Target: N-end rule aminoacyl transferase C-terminal domain-containing protein, from Parcubacteria group.

Target sequence: MSDMSYLNWDTKIIGDISPDHIEGLYSAGYVFTRVGHGIMNKTRSFRVHLDTFELSSENRRILRKSEQIEMRREVIPYLDYDWKVGKMAKDFYHAHGADFSANKVKEIVTEPEKTNFTTLLVFKDKTTARDIGYAICYETENIIHYSYPFYKEEPSEPSRGLGMMTLMLIWSKKSGKSLAYLGSLQRPSDTYKLQFKGGEWFDGERWQTDTTALRTILKP

Starting binder sequence: MKLTPEELAIIERVYNLLNRAFFEADRLFEANGYTEDDPEKEDIQKAIFDANEAADDLIEKNS

Modelled complex:
């Protein structure tokens, strides 16, 4: 949505896409978006310091429920793209009150010259051997931005989204990354991101570890 | 090229019918034992999906 519910404090059009420059912009509260190539928006977002990240008891419970899911990393362009990937994304974002066209998803993951994103994380259910989820990411050696996750929603799998995010955090820490950016904090439903230890939120000027004000901002 | 409000409303109705047809067809296939590997199911689903995307593109051009 382009209304007040999607907070944007500033927009930059980026010419220098070197990893060090982009990492600096992420530290200043900017994130890449799907709006256009080289466009970054400053917004209220959440990141996790991976050197201090530790699994909570709830994270361990979610991982046990997600043991059938495995994650693999694919560099964009995603050569195995199929129309069902775009359909999954379109359906997922529609169910969550957003528009994300299947053609835009295809462009982002198959045409590297037209996208800000570098990486597609692919989540497979080992018991069915089927891909059940994806996450469009910007990735350097030092950071990952878990930007646009989407998955097939199953009533029997109510924790699938959280399982995917937790697997990504574990992988990112093991890979030696310093920071994982978990996306914007716009709505009460984003509060689940606060469960991850080592987290900070961007208040418009700096990264904050105290979530008291944030929880008030995100209240219904 | 701009559509009139009346023409756009027609395209939006077609979009909604195609979207519904996709989900109802998917439900019928699953209820009758079809799998994701069944080529007739996939062919029908892709045809509906492509038509729905064509309607969506027209709506976006005229919004």
């Amino acid at each position: 949505m382009s209304d007040m519910s999607y907070l944007n404090w500033d927009t930059k059009i980026i010419g220098d896409i070197s990893p060090d420059h982009i990492e600096g912009l992420y530290s200043a509260g900017y994130v890449f978006t799907r709006v256009g190539h080289g466009i970054m928006n400053k917004t209220r977002s959440f990141r996790v310091h991976l050197d201090t990240f530790e699994l909570s008891s709830e994270n361990r419970r979610i991982l046990r429920k997600s043991e059938q899911i495995e994650m693999r990393r694919e560099v964009i362009p995603y050569l195995d793209y199929d129309w069902k990937v775009g359909k999954m994304a379109k359906d997922f974002y529609h169910a969550h009150g957003a528009d994300f066209s299947a053609n835009k998803v295809k462009e982002i993951v198959t045409e590297p010259e037209k996208t800000n994103f570098t990486t597609l994380l692919v989540f497979k259910d080992k018991t069915t051997a089927r891909d059940i989820g994806y996450a469009i990411c910007y990735e350097t050696e030092n950071i990952i931005h878990y930007s646009y996750p989407f998955y097939k929603e199953e009533p029997s799998e109510p924790s699938r989204g959280l399982g995917m995010m937790t697997l990504m955090l574990i992988w990112s820490k093991k890979s030696g990354k310093s920071l994982a950016y978990l996306g914007s904090l716009q709505r009460p439903s984003d509060t689940y991101k606060l469960q991850f230890k080592g987290g900070e939120w961007f208040d418009g000027e700096r990264w904050q570890t105290d979530t008291t004000a944030l929880r008030t901002i995100l209240k219904p | 090229m701009k559509l009139t409000p009346e023409e756009l409303a027609i395209i939006e109705r077609v979009y909604n019918l195609l979207n519904r047809a996709f989900f109802e067809a998917d439900r019928l296939f699953e209820a009758n034992g079809y799998t994701e590997d069944d080529p007739e199911k996939e062919d029908i689903q892709k045809a509906i999906f492509d038509a729905n995307e064509a309607a969506d593109d027209l709506i976006e051009k005229n919004s």

Everything here, structures and outcomes alike, was computed by models; none of it was measured in the lab.

## Candidate: N19D, E53M

Let's talk about N19D with E53M. Together they were predicted to help binding to the target, and both were carried forward. On the binder's first helix, Asn19 had only grazed the target's Lys87, while Asp19 formed a salt bridge with Lys90. On the second helix, Glu53 gave up its own salt bridge with Lys90. Met53 instead packed against Lys90, Ala102 and Asn103, and its backbone hydrogen-bonded to Asn103. Binder Asp56 also lost a salt bridge with Lys90. A likely reason is that the pair kept a charge partner for Lys90 while adding greasy contact nearby, though the two effects can't be separated here.

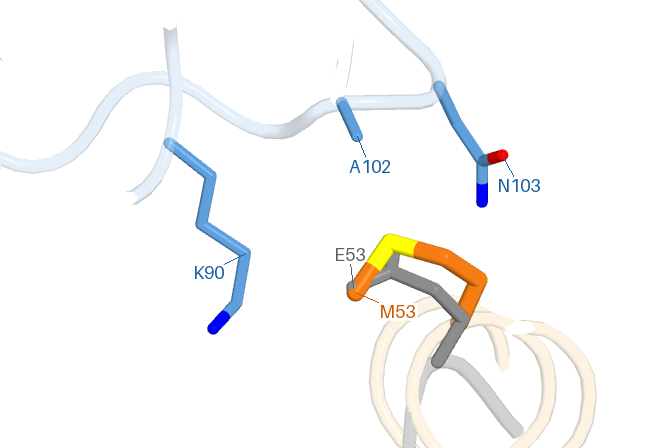
Close-up of E53M, with the old side chain in gray, the new one in orange and target residues Lys90, Ala102 and Asn103 in blue. Each close-up shows one of several predicted models, with close polar atoms joined by dashes; some don't hold up in repeat predictions, and the text doesn't count them.

## Candidate: E36W, E42Y

I'd call E36W with E42Y a predicted loser for binding the target, so the template stayed as it was. Glu36, in the loop between the helices, had packed on the target's Arg130 and made a backbone hydrogen bond to Lys84. Trp36 packed on Trp83 and Lys84 instead. Glu42, on the second helix, had a salt bridge with Lys84 and sat near the like-charged Asp82. Tyr42 kept a hydrogen bond to Trp83 and packed on it, but had no charge to offer Lys84. Binder Gln45 also lost its packing on Trp83. The drop probably reflects two acids removed from a basic stretch of the target.

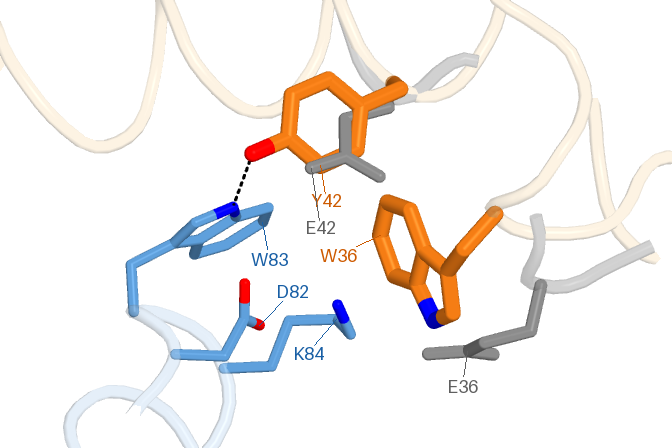
Close-up of E36W and E42Y near target residues Asp82, Trp83 and Lys84, with the old binder laid onto the new pose.

## Candidate: D57L

Entry for D57L: relative to the template, predicted binding improved, and Leu57 was carried forward. The residue lies late in the second helix. Asp57 had hydrogen-bonded to the target's Asn103, whereas Leu57 made only slight contact with it. On contacts alone this looks like a loss, so they don't explain the gain.

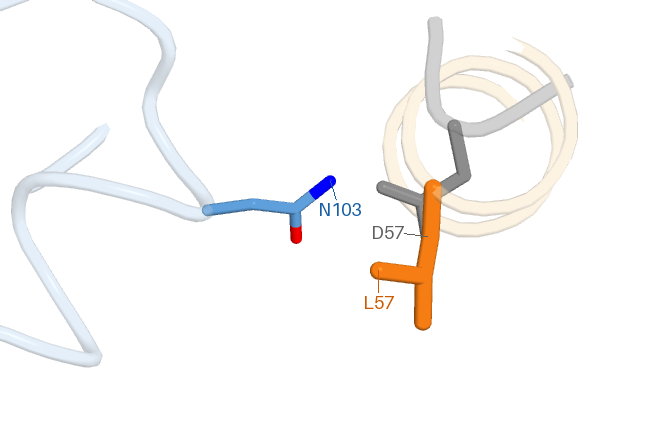
Close-up of D57L beside target residue Asn103.

## Candidate: F22V, E42Q, F49V

F22V, E42Q and F49V together were likely a setback, and by prediction a large one; the template was kept. Phe22, on the first helix, had packed on the target's Trp83 and Lys87, but Val22 reached only Lys90. Phe49, on the second helix, had covered Trp83, Lys87 and Ala102, and Val49 lost Ala102. Gln42 swapped the salt bridge with Lys84 for a hydrogen bond. Elsewhere, binder Phe23 gained packing on Lys90 and His94, and Asp26 gained a salt bridge with Lys87. Those gains evidently didn't compensate. Smaller side chains and a lost charge are the plausible causes, with no way to divide the blame.

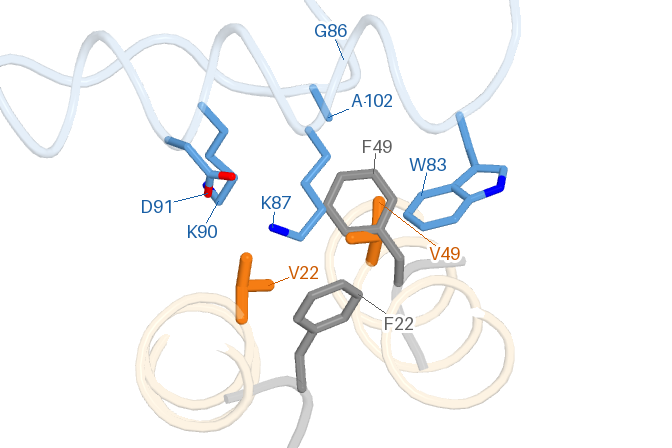
Close-up of F22V and F49V with target residues Trp83, Gly86, Lys87, Lys90, Asp91 and Ala102.

## Candidate: L57T

Let's talk about L57T. It was predicted to hurt binding to the target, and Leu57 stayed in the template. Thr57 regained a hydrogen bond to the target's Asn103, which Leu57 had only brushed. As with Asp57, having that bond went with a poorer prediction than having leucine. The hydrogen bond therefore seems to be worth little here, though the contacts don't show what leucine adds.

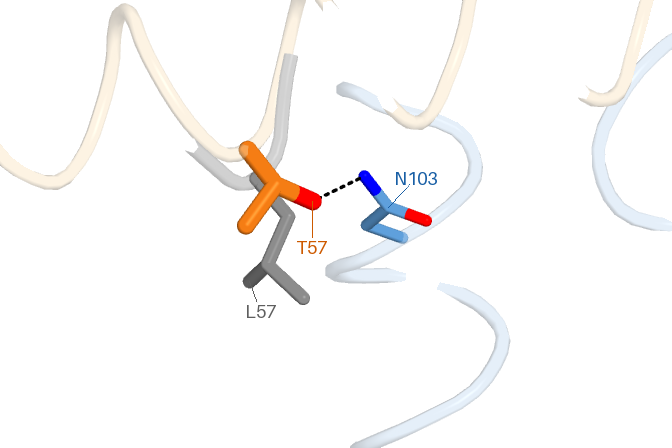
Close-up of L57T beside target residue Asn103.

## Candidate: E42V, Q45N, F49R

I'd call E42V, Q45N and F49R a heavy loser for binding the target, as predicted, and none was kept. All three sit on the second helix. In the template, Glu42 paired with the target's Lys84, Gln45 packed on Trp83, and Phe49 packed on Trp83, Lys87 and Ala102. The model found no dependable placement for the variant, so its new contacts can't be read. One plausible contributor is Arg49, which would bring positive charge to a site beside Lys87.

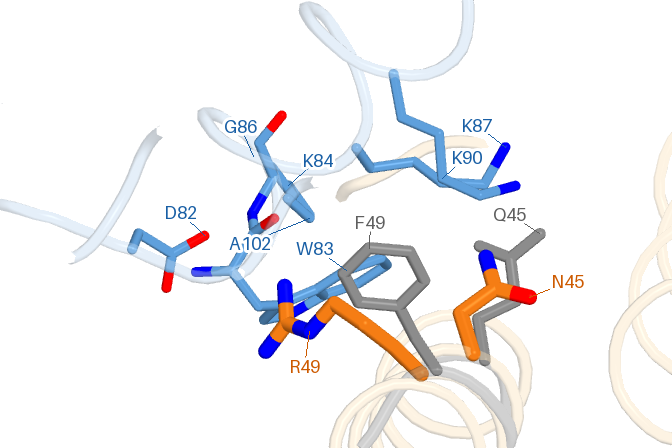
Close-up of Q45N and F49R, with the variant laid onto the earlier design's pose, near target residues Asp82, Trp83, Lys84, Gly86, Lys87, Lys90 and Ala102.

## Candidate: F22K, E36W, F49M

Entry for F22K, E36W and F49M: relative to the template, predicted binding deteriorated sharply, and the template held. Phe22 and Phe49 had both packed on the target's Trp83 and Lys87, with Phe49 also on Ala102. Glu36 had a salt bridge with Lys84 and packed on Arg130. Once again the binder could not be placed reliably, so no replacement contacts can be described. Lys22 would put a positive charge near Lys87, which probably didn't help, but the three substitutions came as a set.

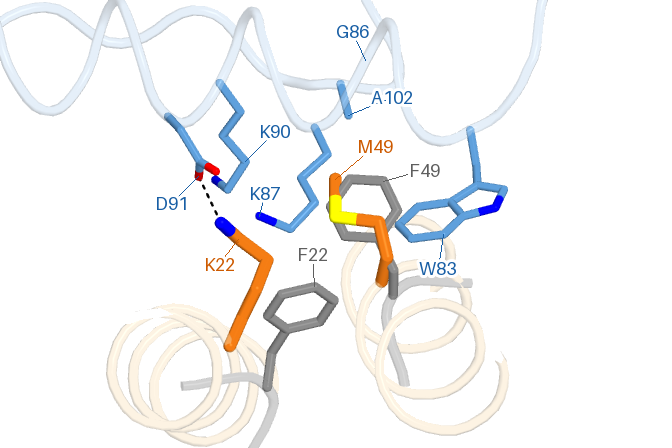
Close-up of F22K and F49M with target residues Trp83, Gly86, Lys87, Lys90, Asp91 and Ala102.

## Candidate: M53E

M53E was likely a setback, according to the predictions, and Met53 stayed. This change isolates position 53. Glu53 regained a salt bridge with the target's Lys90, still packed on Ala102, and hydrogen-bonded to Asn103 through its side chain. Met53's packing on Asn103 and its backbone hydrogen bond were gone. Binder Tyr15 gained a hydrogen bond to Lys90, but Asp19 lost its salt bridge there. A fair inference is that the new charge pair merely replaced an existing one, at the cost of nonpolar contact.

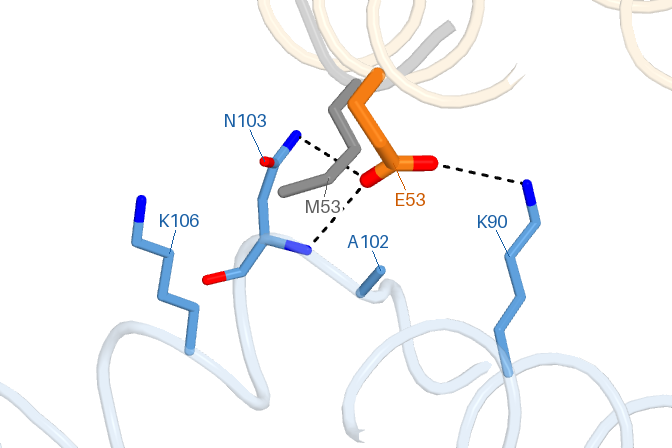
Close-up of M53E with target residues Lys90, Ala102, Asn103 and Lys106.

## Candidate: F49D, D56S

Let's talk about F49D with D56S. The pair was predicted to hurt binding to the target badly, and the template was unchanged. Phe49 had packed on the target's Trp83, Lys87 and Ala102, while Asp56, further along the second helix, only skimmed Ser101 and Asn103. The variant had no trustworthy pose. Since Asp56 contributed so little contact, losing the large aromatic at 49 is the likelier cause. Even an acid near Lys87 didn't rescue it.

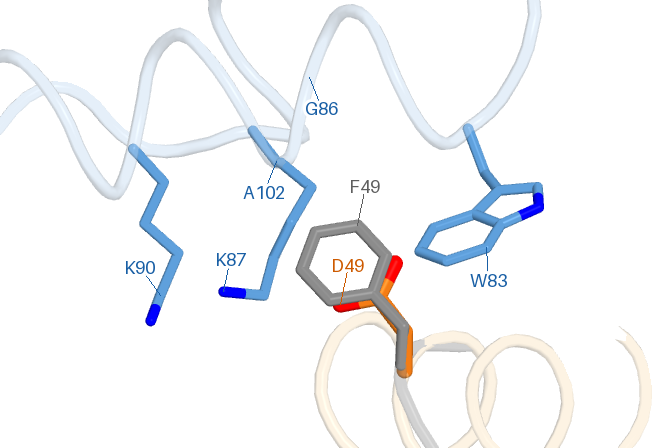
Close-up of F49D, with the variant laid onto the earlier design's pose, near target residues Trp83, Gly86, Lys87, Lys90 and Ala102.

## Candidate: F22Y, K41Y

I'd call F22Y with K41Y a predicted winner for binding the target, and both entered the template. Phe22 had packed on the target's Trp83 and Lys87. Tyr22 hydrogen-bonded to Lys87 and Asp91 and packed on Lys90 and Asp91. Position 41, at the start of the second helix, had no lasting target contact before or after. Binder Phe23 gained packing on Lys90 and His94, and Asp26 a salt bridge with Lys87. Glu36 lost its packing on Arg130, and Glu42 its hydrogen bond to Trp83. Tyrosine's mix of ring and polar group plausibly suits this charged patch, though K41Y may have contributed.

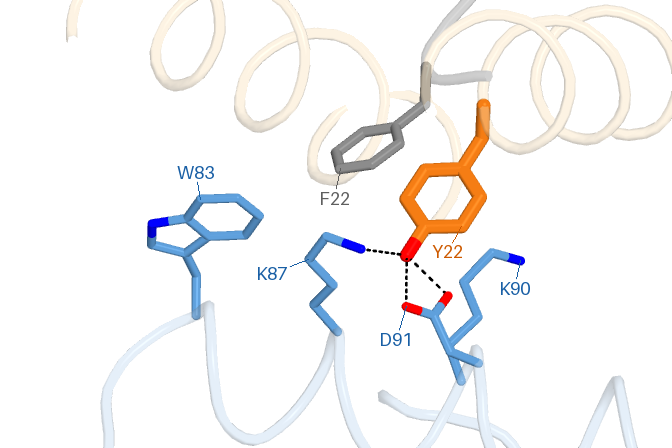
Close-up of F22Y with target residues Trp83, Lys87, Lys90 and Asp91.

## Candidate: I11M, Y15F

Entry for I11M with Y15F: relative to the template, predicted binding persisted essentially unchanged, and neither was adopted. Both lie on the first helix. Position 11 had no steady target contact with either residue, and Tyr15 had only touched the target's Lys90 in passing. Elsewhere, Tyr41 packed on Trp83 and Asn52 hydrogen-bonded to Lys90, while Glu42 lost its salt bridge with Lys84. The flat result fits two positions that do little at the interface.

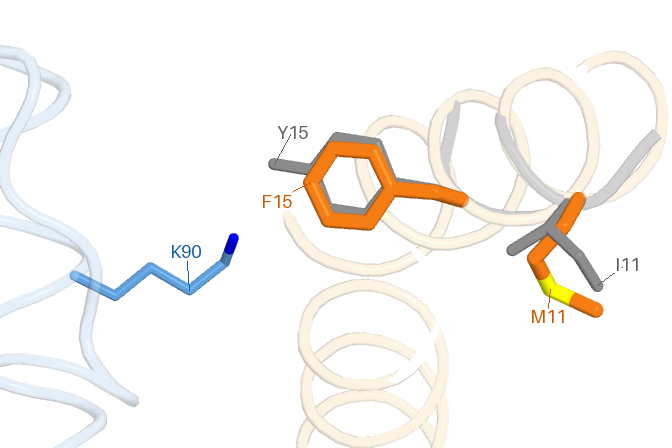
Close-up of I11M and Y15F near target residue Lys90.

## Candidate: E42D, F49Q

E42D with F49Q was likely a severe setback, on the model's reckoning, and the template stayed. Asp42 kept the salt bridge with the target's Lys84 and the packing on Trp83. Phe49 had packed on Trp83, Gly86, Lys87, Lys90 and Ala102; Gln49 held on to Ala102 alone. Because most of the lost contact was at 49, replacing the aromatic with a polar chain is the probable main cause, though E42D wasn't tested separately.

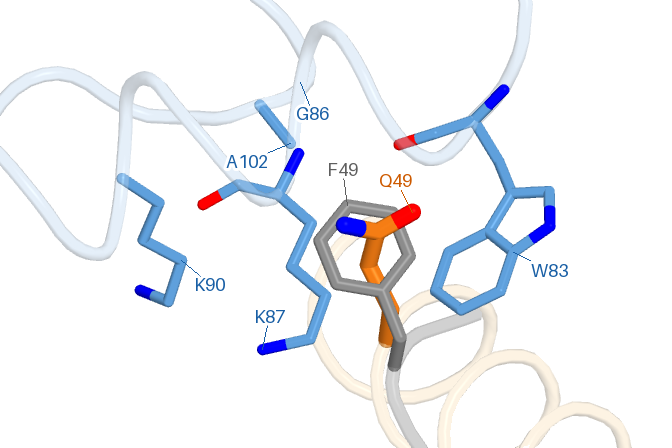
Close-up of F49Q with target residues Trp83, Gly86, Lys87, Lys90 and Ala102.

## Candidate: Y22D, D37Y

Let's talk about Y22D with D37Y. Together they were predicted to hurt binding to the target, and the template was retained. Asp22 made salt bridges with the target's Lys87 and Lys90 but sat near the like-charged Asp91, where Tyr22 had packed and hydrogen-bonded. In the loop, Asp37 had a salt bridge with Arg130, which Tyr37 exchanged for packing on Lys84 and Arg130. Binder Phe23 also lost its contacts with Lys90 and His94. Repulsion from Asp91 may be part of the cost.

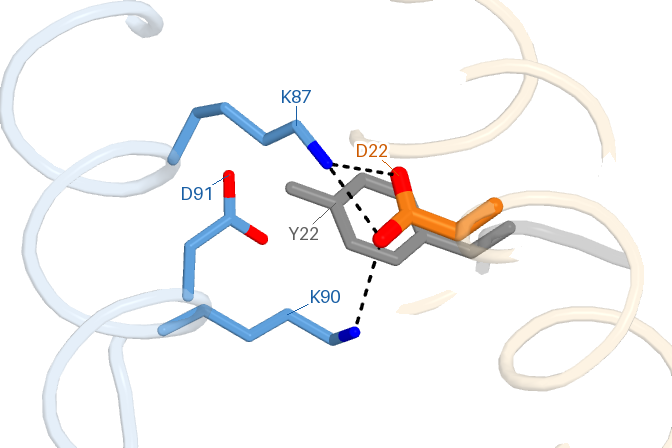
Close-up of Y22D with target residues Lys87, Lys90 and Asp91.

## Candidate: E7Q, D26E, Q45M

I'd call E7Q, D26E and Q45M a predicted winner for binding the target, and all three were carried forward. Position 7, on the first helix, had no steady target contact either way. Glu26 kept Asp26's salt bridge with the target's Lys87 and its closeness to Asp91. On the second helix, Met45 touched Trp83 less than Gln45 had. The contacts don't account for the gain, and no single substitution can claim it.

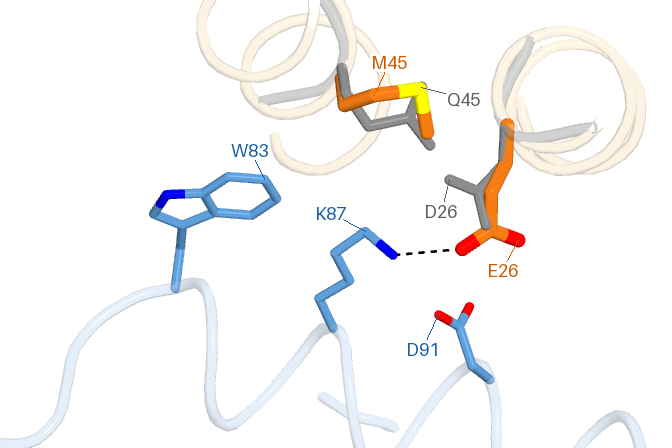
Close-up of D26E and Q45M with target residues Trp83, Lys87 and Asp91.

## Candidate: N52Q

Entry for N52Q: relative to the template, predicted binding deteriorated, so Asn52 remained. On the second helix, Asn52 scarcely met the target's Lys90, while the longer Gln52 hydrogen-bonded to it. Binder Glu60 also moved out of range of the like-charged Glu107. Both changes look favorable on paper, so the contacts leave the decline unexplained.

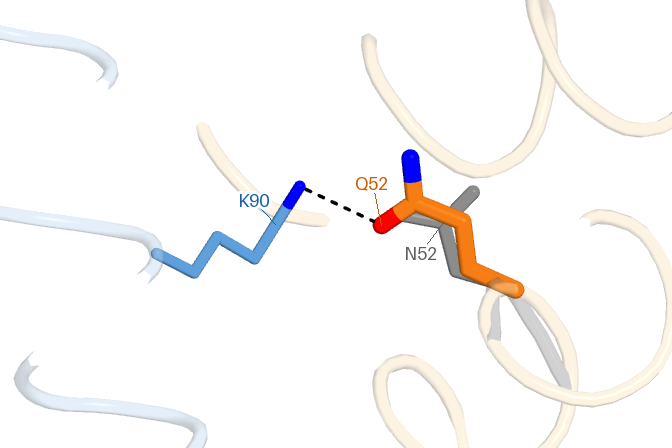
Close-up of N52Q near target residue Lys90.

## Candidate: Y15F

Y15F was likely a wash, by prediction, and Tyr15 was kept. Neither residue held a steady target contact. Around it, Met53 gained packing on the target's Lys90 and Glu60 a hydrogen bond to Ser101, while Asp56 lost one to Asn103. Position 15 appears tolerant of losing its hydroxyl.

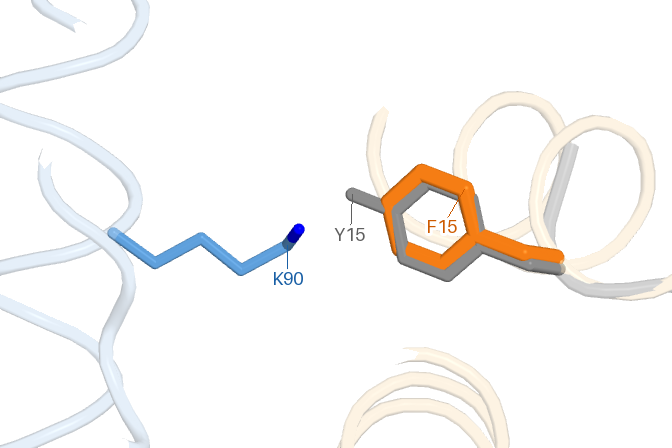
Close-up of Y15F near target residue Lys90.

## Candidate: N32A, D50N, N52Q

Let's talk about N32A, D50N and N52Q. As a set they were predicted to hurt binding to the target, and none was adopted. Position 32, late in the first helix, had no steady target contact with either residue. Asn50 grazed the target's Trp83, which Asp50 had not. Gln52 again hydrogen-bonded to Lys90, and again the prediction fell. That agrees with N52Q alone, but the other two may have played a part.

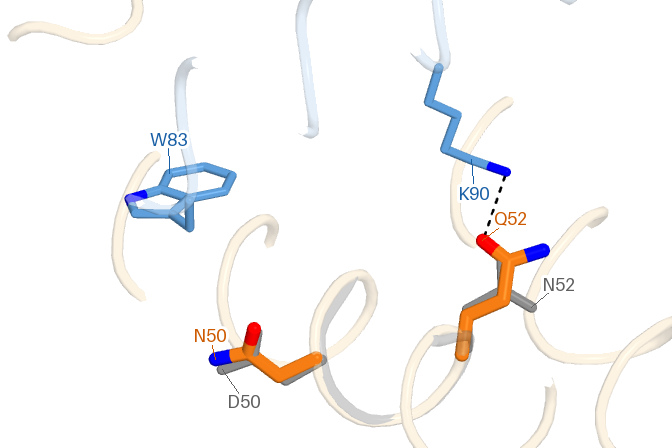
Close-up of D50N and N52Q with target residues Trp83 and Lys90.

## The resulting design

The best design was the candidate that added E7Q, D26E and Q45M to the earlier gains. It was predicted to bind far better than the starting design.

Final binder sequence: MKLTPEQLAIIERVYNLLDRAYFEAERLFEANGYTEDDPEYEDIMKAIFDANMAADLLIEKNS

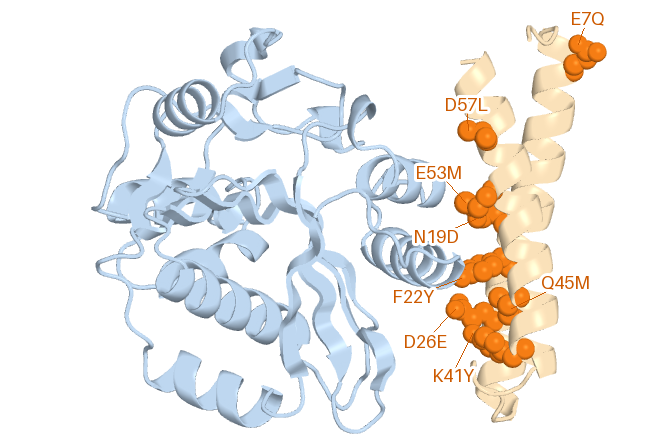
The whole final complex, with the target in pale blue, the binder in pale orange and the side chains that differ from the start as orange spheres.

## What this target wants from a binder

The predictions favor a large aromatic at position 49, set against the target's Trp83, Lys87 and Ala102. Valine, methionine, glutamine, arginine and aspartate there all appeared in candidates that fell far behind, though always alongside other changes. Position 22 also favors an aromatic, with tyrosine ahead of phenylalanine in a paired test; valine, lysine and aspartate all came in losing sets.

The clearest single-change evidence is for methionine over glutamate at 53, near Ala102 and Asn103, and for leucine over aspartate-like polarity at 57, where threonine also lost.

The target's lysines and Arg130 favor acids around them: 19 and 26 on the first helix, 36 and 37 in the loop, and 42 on the second helix. Support for each is indirect, since these positions were only changed in combination.

The predictions advise against adding positive charge beside Lys87, trimming the central aromatics, or chasing an extra hydrogen bond for its own sake: those gained at 52 and 57 came with poorer predictions. Position 15 looks free to vary between tyrosine and phenylalanine.